Scientist: The target is a cold shock domain-containing protein from Cryomorphaceae.

Target sequence: MSADKELRKGKVKFYIDEKLFGFLNDLETDREIYIPVAGLIDEIRKNDIVSYREVDGTNGPEAIDVKITKL

Starting nanobody, numbered sequentially: QVQLQESGGGLVQPGGSLRLSCAASGDVSSIEYMGWYRQSPGKQRELVATITDGGTTRHVYSVKGRFTISRENAKNAWYLQMNSLKPEDTGVYYCHALMDDGSSSWGQGTQVTVSS

Backbone model:
């Protein structure tokens, strides 16, 4: 599967600073997408609205280019 | 709060299988994520597999294809099915829950020993 470069919006479900990962829910599809620390542009916390792109990661789909945004 | 109790550990030969269980009690509806971790003597606790309250799972590369995390909502229980066990899988296995208010809970651990 090729990387999905489409810019999407999601809501941060959780992000665990000391473990360096979290998840978001996509605002259109409600899919849960993994957030590795390497995918972050901004610091995020639960309930932040973010923009992101979905790519294929080593252990499944991942969010990259994760930035705080407005709904 | 949430209380967690692991079970299912034991002694098994290489190539064998074990199924670990994690039973949750208390405010279980607040759990957003459950993870299985393991710790070998002298090493830090490492992540093995995770499952969210929405059912999304991830497994670390070293166990992918051999271990499967799952849950049974009716029993407030989570499982780690471990197949094709290797000596390097030996350790104490812990379940860990993250709740929606940011707090977390750990179980007491269950010993898994893979040896001839």
């Amino acid at each position: 599967m090729s990387a999905d470069k489409e810019l999407r919006k999601g809501k941060v479900k959780f992000y665990i600073d000391e473990k360096l990962f979290g998840f978001l829910n996509d605002l259109e599809t409600d899919r849960e997408i993994y957030i590795p620390v390497a995918g972050l542009i901004d610091e995020i916390r639960k309930n932040d609205i973010v923009s992101y792109r979905e790519v294929d990661g080593t252990n499944g789909p991942e969010a990259i280019d994760v930035k705080i945004t407005k709904l | 709060q949430v209380q967690l109790q692991e079970s299912g550990g034991g002694l098994v030969q290489p190539g064998g299988s074990l199924r670990l269980s994690c039973a949750a009690s208390g405010d279980v509806s607040s759990i957003e994520y459950m993870g299985w971790y393991r710790q070998s003597p002298g090493k830090q606790r490492e992540l093995v597999a995770t499952i969210t309250d929405g059912g999304t799972t991830r497994h670390v590369y070293s166990v992918k294809g051999r271990f499967t995390i799952s849950r049974e909502n009716a029993k407030n229980a989570w499982y780690l099915q471990m197949n094709s066990l290797k000596p390097e899988d030996t350790g104490v296995y812990y379940c860990h829950a993250l709740m929606d208010d940011g707090s977390s809970s750990w179980g007491q651990g269950t010993q898994v020993t893979v040896s001839s």

Colleague: All structures here are computer models, and the effects on binding are predicted from them, not measured.

Scientist: What does Gly54→Lys do in the binder's CDR2? The glycine only grazes target Glu32.

Colleague: It is expected to enhance affinity, so this design becomes the reference. The lysine lies against target Glu32 and forms a salt bridge with target Asp30. A positive side chain probably suits this acidic patch.

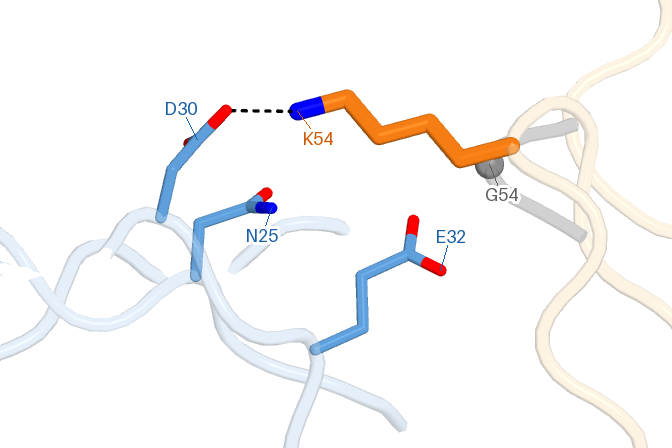
Gly54→Lys near target Asn25, Asp30 and Glu32, with the old side chain gray, the new one orange and target residues blue. In every panel, a dashed line is a polar contact in that particular model; a bond that most other predictions lack is treated as absent in the text.

Scientist: How about Thr52→Tyr with Leu98→Tyr? Thr52 touches target Phe23 and hydrogen-bonds to target Glu32, while Leu98, in CDR3, rests on target Phe14 and Ile16.

Colleague: The pair is predicted to be very harmful. No reliable binding arrangement emerges. The rings may be too bulky, but either edit could be responsible.

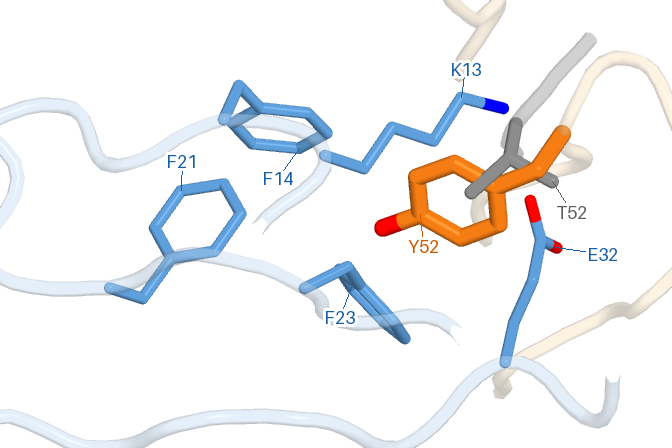
Thr52→Tyr with target Lys13, Phe14, Phe21, Phe23 and Glu32.

Scientist: And Lys54→Arg with Arg58→His, both in CDR2? Lys54 pairs with target Asp30. Arg58 touches target Tyr34 and Asn59, hydrogen-bonds to the Pro61 backbone and pairs with Glu62.

Colleague: That design is superior by the score and becomes the reference. Arg54 forms salt bridges with target Asp30 and Glu32, plus a hydrogen bond to the Asp30 backbone. His58 stays against target Tyr34 and Asn59 but gives up the Glu62 salt bridge and Pro61 bond. Arginine's broader charged tip or histidine's compact ring could explain the gain.

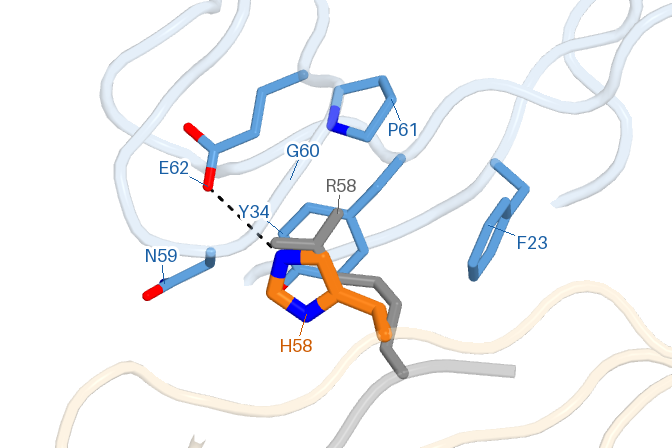
Arg58→His with target Phe23, Tyr34, Asn59, Gly60, Pro61 and Glu62.

Scientist: What about Thr50→Val with His58→Asp? Thr50, also in CDR2, sits on target Phe21, and His58 on target Tyr34 and Asn59.

Colleague: Together they are expected to reduce affinity sharply, and the model cannot place the binder with confidence. Aspartate might be repelled by target Glu62, or the threonine hydroxyl might matter.

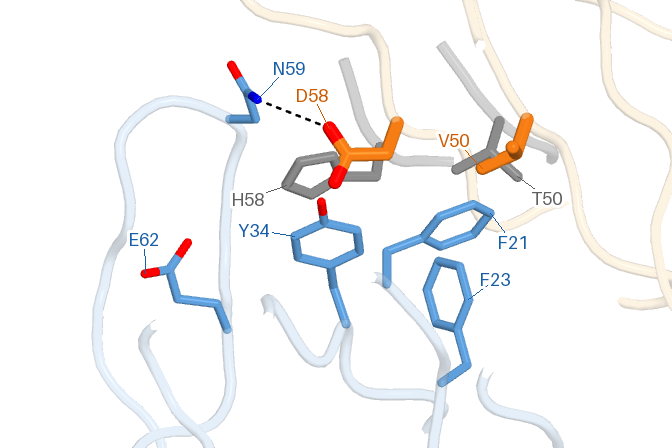
His58→Asp and Thr50→Val with target Phe21, Phe23, Tyr34, Asn59 and Glu62.

Scientist: Ser104 in CDR3 has no consistent contact with the target. What happens with Ser104→Glu?

Colleague: It is predicted to be harmless but no real help, so the reference stays. The glutamate pairs with target Lys19 while approaching the negative target Glu18. Attraction and repulsion may cancel.

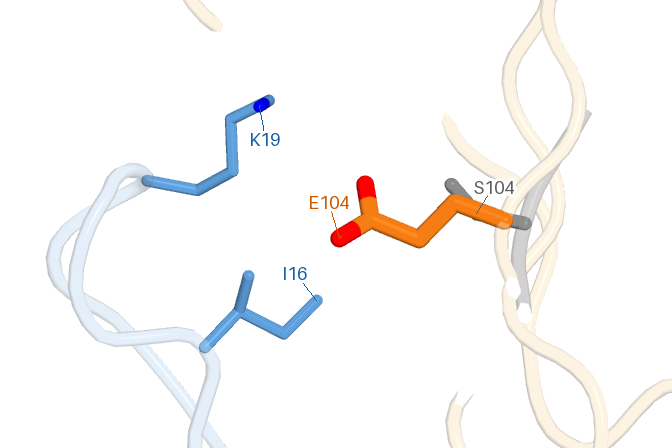
Ser104→Glu with target Ile16 and Lys19.

Scientist: The binder's own Glu32, in CDR1, forms a salt bridge with target Lys46. How does Glu32→Ile fare?

Colleague: Predicted affinity is about unchanged, and the edit is not kept. Isoleucine loses the salt bridge but leans on target Phe14, perhaps an even trade of charge pairing for hydrophobic contact.

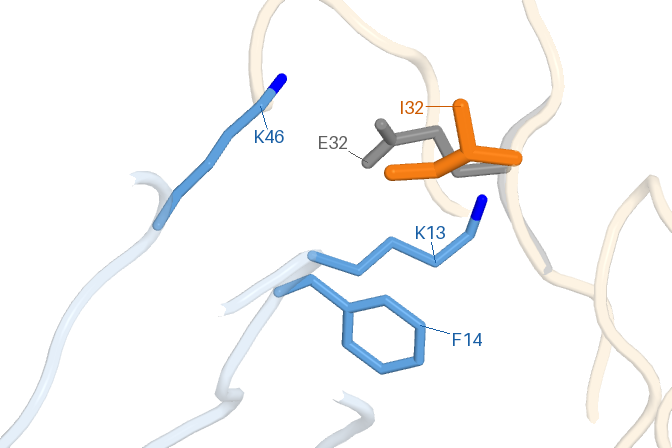
Binder Glu32→Ile with target Lys13, Phe14 and Lys46.

Scientist: Take Thr50→Arg with Arg54→Lys. Thr50 touches target Phe21, and Arg54 engages target Asp30 and Glu32.

Colleague: By the score, this is far inferior, with no dependable model of the complex. Lysine has already been accommodated at position 54, so suspicion falls on forcing a long, charged arginine against target Phe21.

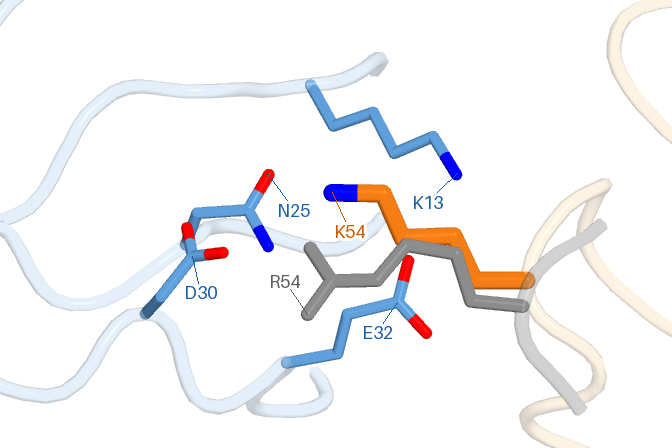
Arg54→Lys with target Lys13, Asn25, Asp30 and Glu32.

Scientist: And Asp100→Phe in CDR3? The aspartate has a backbone hydrogen bond with target Lys46.

Colleague: This edit is predicted to be helpful and joins the reference. Phe100 merely brushes target Lys46, so its own contacts don't explain the gain. Binder Glu32 now settles against target Lys13 and Phe14, suggesting an indirect effect.

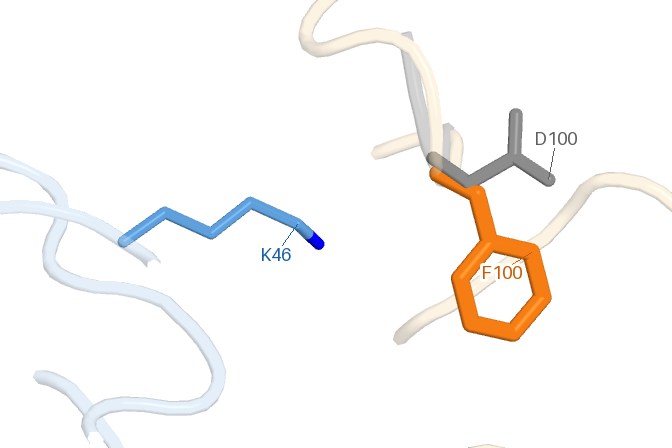
Asp100→Phe beside target Lys46.

Scientist: With binder Glu32 touching target Lys13 and Phe14 and paired with Lys46, what does Glu32→Asp do?

Colleague: It is expected to reduce affinity. Aspartate pairs with target Lys13 but loses Phe14 and the Lys46 salt bridge, although binder Phe100 gains a backbone hydrogen bond with that lysine. The shorter side chain probably offers neither glutamate's reach nor isoleucine's hydrophobic surface.

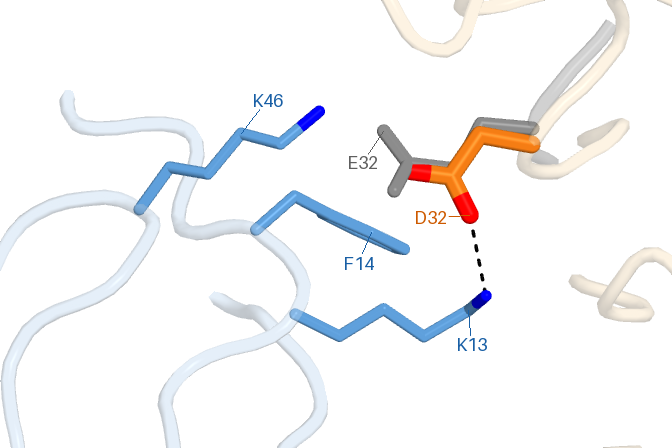
Binder Glu32→Asp with target Lys13, Phe14 and Lys46.

Scientist: Ser104 still lacks a stable contact. What does Ser104→Glu do on this reference?

Colleague: The design is about level by the score, so serine stays. The glutamate sits near target Glu18, this time without a salt bridge. Binder His59 loses its backbone hydrogen bond with target Asn59, and binder Lys64 leaves target Thr58. Position 104 seems peripheral.

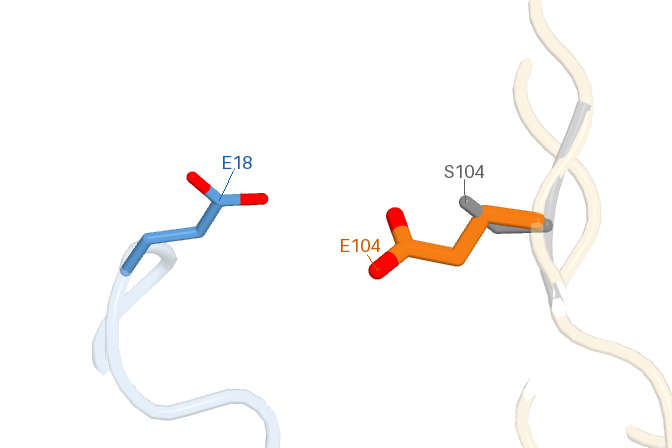
Ser104→Glu beside target Glu18.

Scientist: Consider Thr56→Arg with Leu98→Ala. Thr56, in CDR2, touches target Phe23 and hydrogen-bonds to target Glu32. Leu98 covers target Phe14 and Ile16.

Colleague: The combination is predicted to be harmful. Arg56 still touches target Phe23 and Glu32 and bonds to the target backbone at Glu32, Asn59 and Pro61, but Ala98 makes no lasting contact. The binder shifts, gaining salt bridges to target Lys13 and Lys19 while its Tyr33 leaves target Ile16 and Phe21. The new polar contacts may not repay the lost hydrophobic packing.

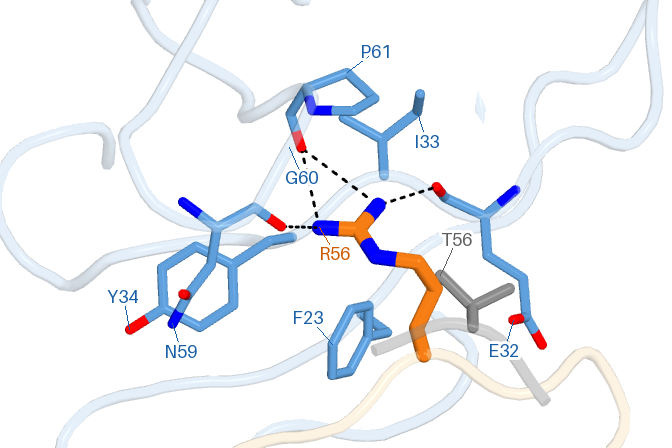
Thr56→Arg with target Phe23, Glu32, Ile33, Tyr34, Asn59, Gly60 and Pro61.

Scientist: What of Thr50→Asn with Leu98→Met? Thr50 now contacts target Phe21 and Phe23, and Leu98 target Phe14 and Ile16.

Colleague: These edits are expected to reduce affinity greatly. Asn50 keeps only target Phe21, Met98 keeps only target Ile16, and binder His59 loses its backbone bond with target Asn59. Both replacements probably fit the aromatic surface less closely, though their effects can't be separated.

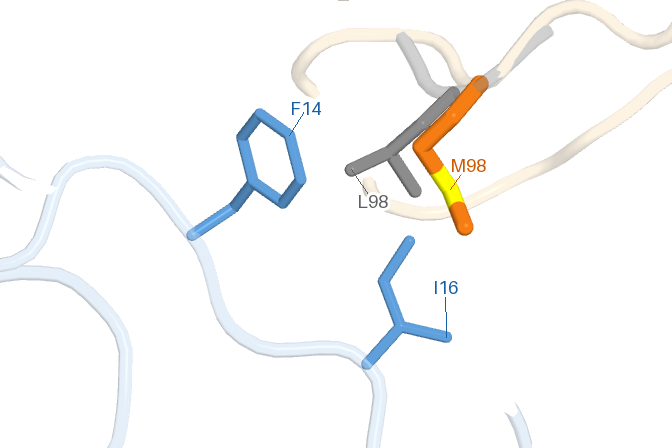
Leu98→Met with target Phe14 and Ile16.

Scientist: And Leu98→Phe alone, replacing the leucine on target Phe14 and Ile16?

Colleague: It is inferior by the score. The ring retains target Ile16 but loses Phe14. Binder Phe100 gains a backbone bond with target Lys46, while binder His59 loses its bond with target Asn59. Leucine's branched shape seems to matter more than hydrophobicity alone.

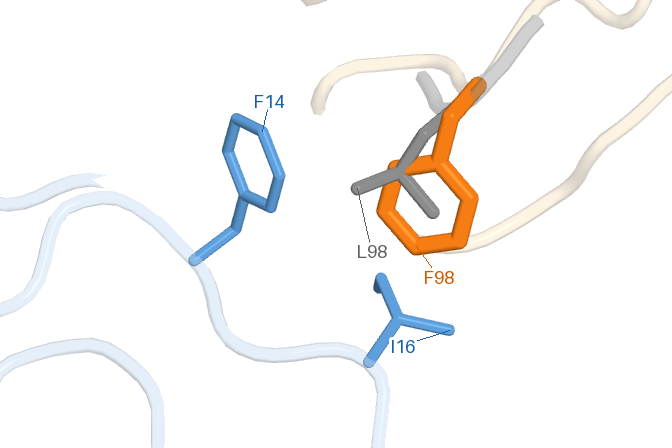
Leu98→Phe with target Phe14 and Ile16.

Scientist: How does Tyr33→Trp with Leu98→Tyr do? Tyr33, in CDR1, lies on target Phe14, Ile16 and Phe21, sharing Phe14 and Ile16 with Leu98.

Colleague: Expect this pair to reduce affinity. Trp33 keeps target Phe14 and Ile16, but Tyr98 finds no consistent partner. The binder moves, so its Thr50 leaves target Phe21 and its Tyr37 leaves target Lys19, with His58 and Leu47 taking their respective places. Larger rings may crowd this shared patch.

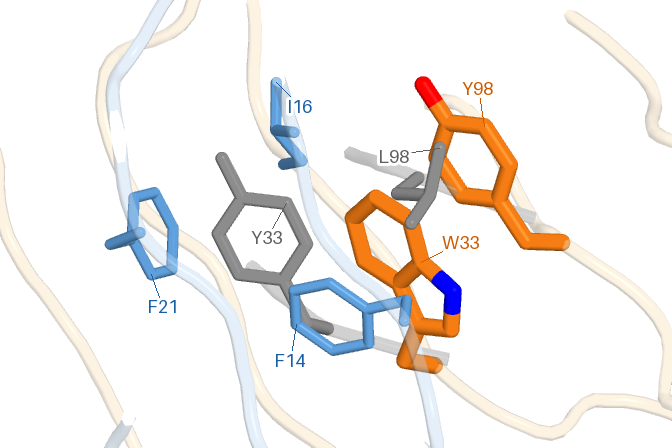
Tyr33→Trp and Leu98→Tyr with target Phe14, Ile16 and Phe21.

Scientist: What about Arg54→Lys by itself? The arginine pairs with target Asp30 and Glu32 and bonds to the Asp30 backbone.

Colleague: That is predicted to be harmless, with no clear gain, so arginine remains. Lysine keeps the salt bridge to target Asp30 and still touches target Glu32. A long, positive side chain seems sufficient. This points toward His58 as a source of the earlier gain, and further implicates Arg50 in the earlier drop.

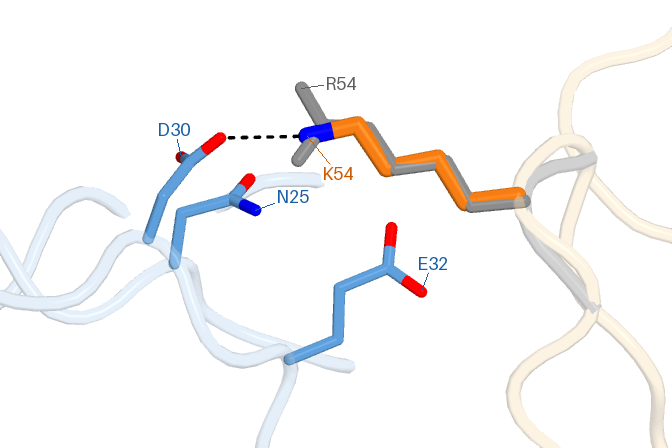
Arg54→Lys with target Asn25, Asp30 and Glu32.

Scientist: Thr52 nestles among target Lys13, Phe23 and Glu32, hydrogen-bonding to that glutamate. What does Thr52→Phe do?

Colleague: On its own it is predicted to be very harmful, leaving no trustworthy placement of the binder. As with tyrosine here, the ring probably overfills a tight site and removes the threonine's hydrogen bond.

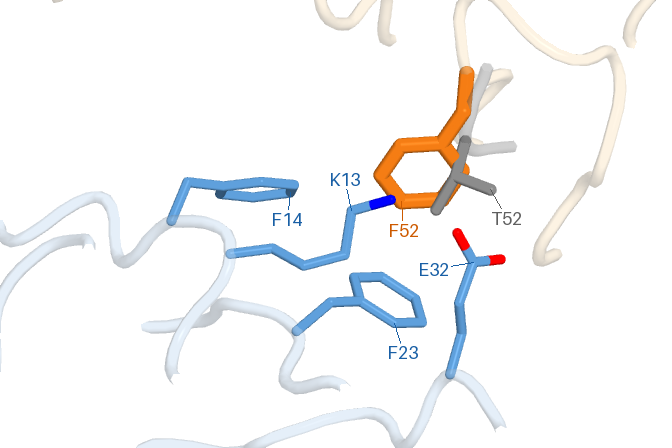
Thr52→Phe with target Lys13, Phe14, Phe23 and Glu32.

Scientist: And Tyr33→Ala with Gly102→Glu? Tyr33 covers target Phe14, Ile16 and Phe21, while Gly102, in CDR3, has no regular contact.

Colleague: This design is far superior by the score and becomes the reference. Ala33 touches only target Phe14, and Glu102 lies against target Lys46. Binder Glu32 gains a salt bridge with target Lys13, while binder His58 loses a hydrogen bond to target Glu62. Removing the ring may relieve crowding, and the added acid may complement the lysine, but neither edit is isolated.

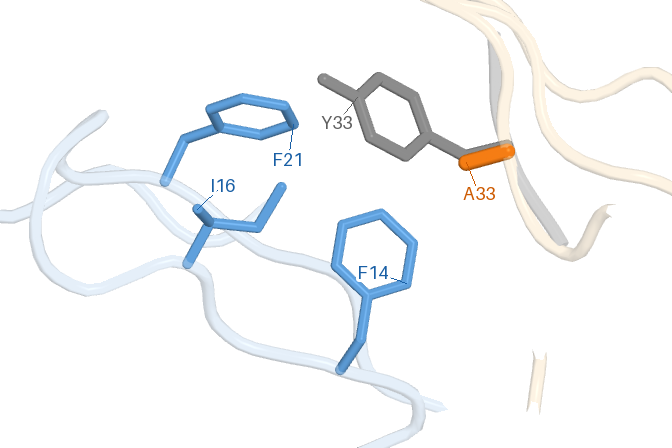
Tyr33→Ala with target Phe14, Ile16 and Phe21.

Scientist: Which design is best overall?

Colleague: That one, with a confidently modelled interface and a far better prediction than the start. It carries Tyr33→Ala, Gly54→Arg, Arg58→His, Asp100→Phe and Gly102→Glu.

Final sequence: QVQLQESGGGLVQPGGSLRLSCAASGDVSSIEAMGWYRQSPGKQRELVATITDRGTTHHVYSVKGRFTISRENAKNAWYLQMNSLKPEDTGVYYCHALMFDESSSWGQGTQVTVSS

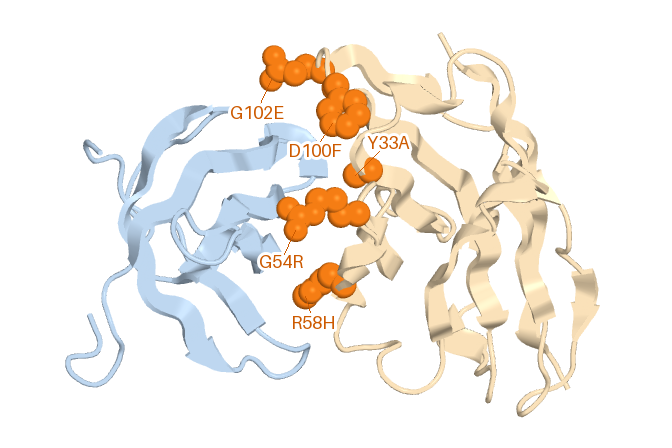
The final complex, with the target pale blue, the binder pale orange and side chains that differ from the start as orange spheres.

Scientist: So what does this target want from a binder?

Colleague: The predictions favor compact side chains against its exposed hydrophobic face: binder Thr50 on target Phe21 and Phe23, Leu98 on target Phe14 and Ile16, and Thr52 and Thr56 touching target Phe23 while hydrogen-bonding to target Glu32. Binder His58 suits target Tyr34 and Asn59, and framework residues Tyr37 and Trp106 rest against target Lys19.

Around that face, they favor matching charges: arginine or lysine at binder position 54 for target Asp30 and Glu32, and glutamate at binder position 32 for target Lys13 and Lys46, though isoleucine does as well in an earlier reference. Binder Phe100 appears to help indirectly, and Ala33 and Glu102 are supported only as a pair.

They argue against aromatic rings at binder positions 52 and 98 and against aspartate at 32. Replacing Thr50 also looks risky, although every such design carries another edit.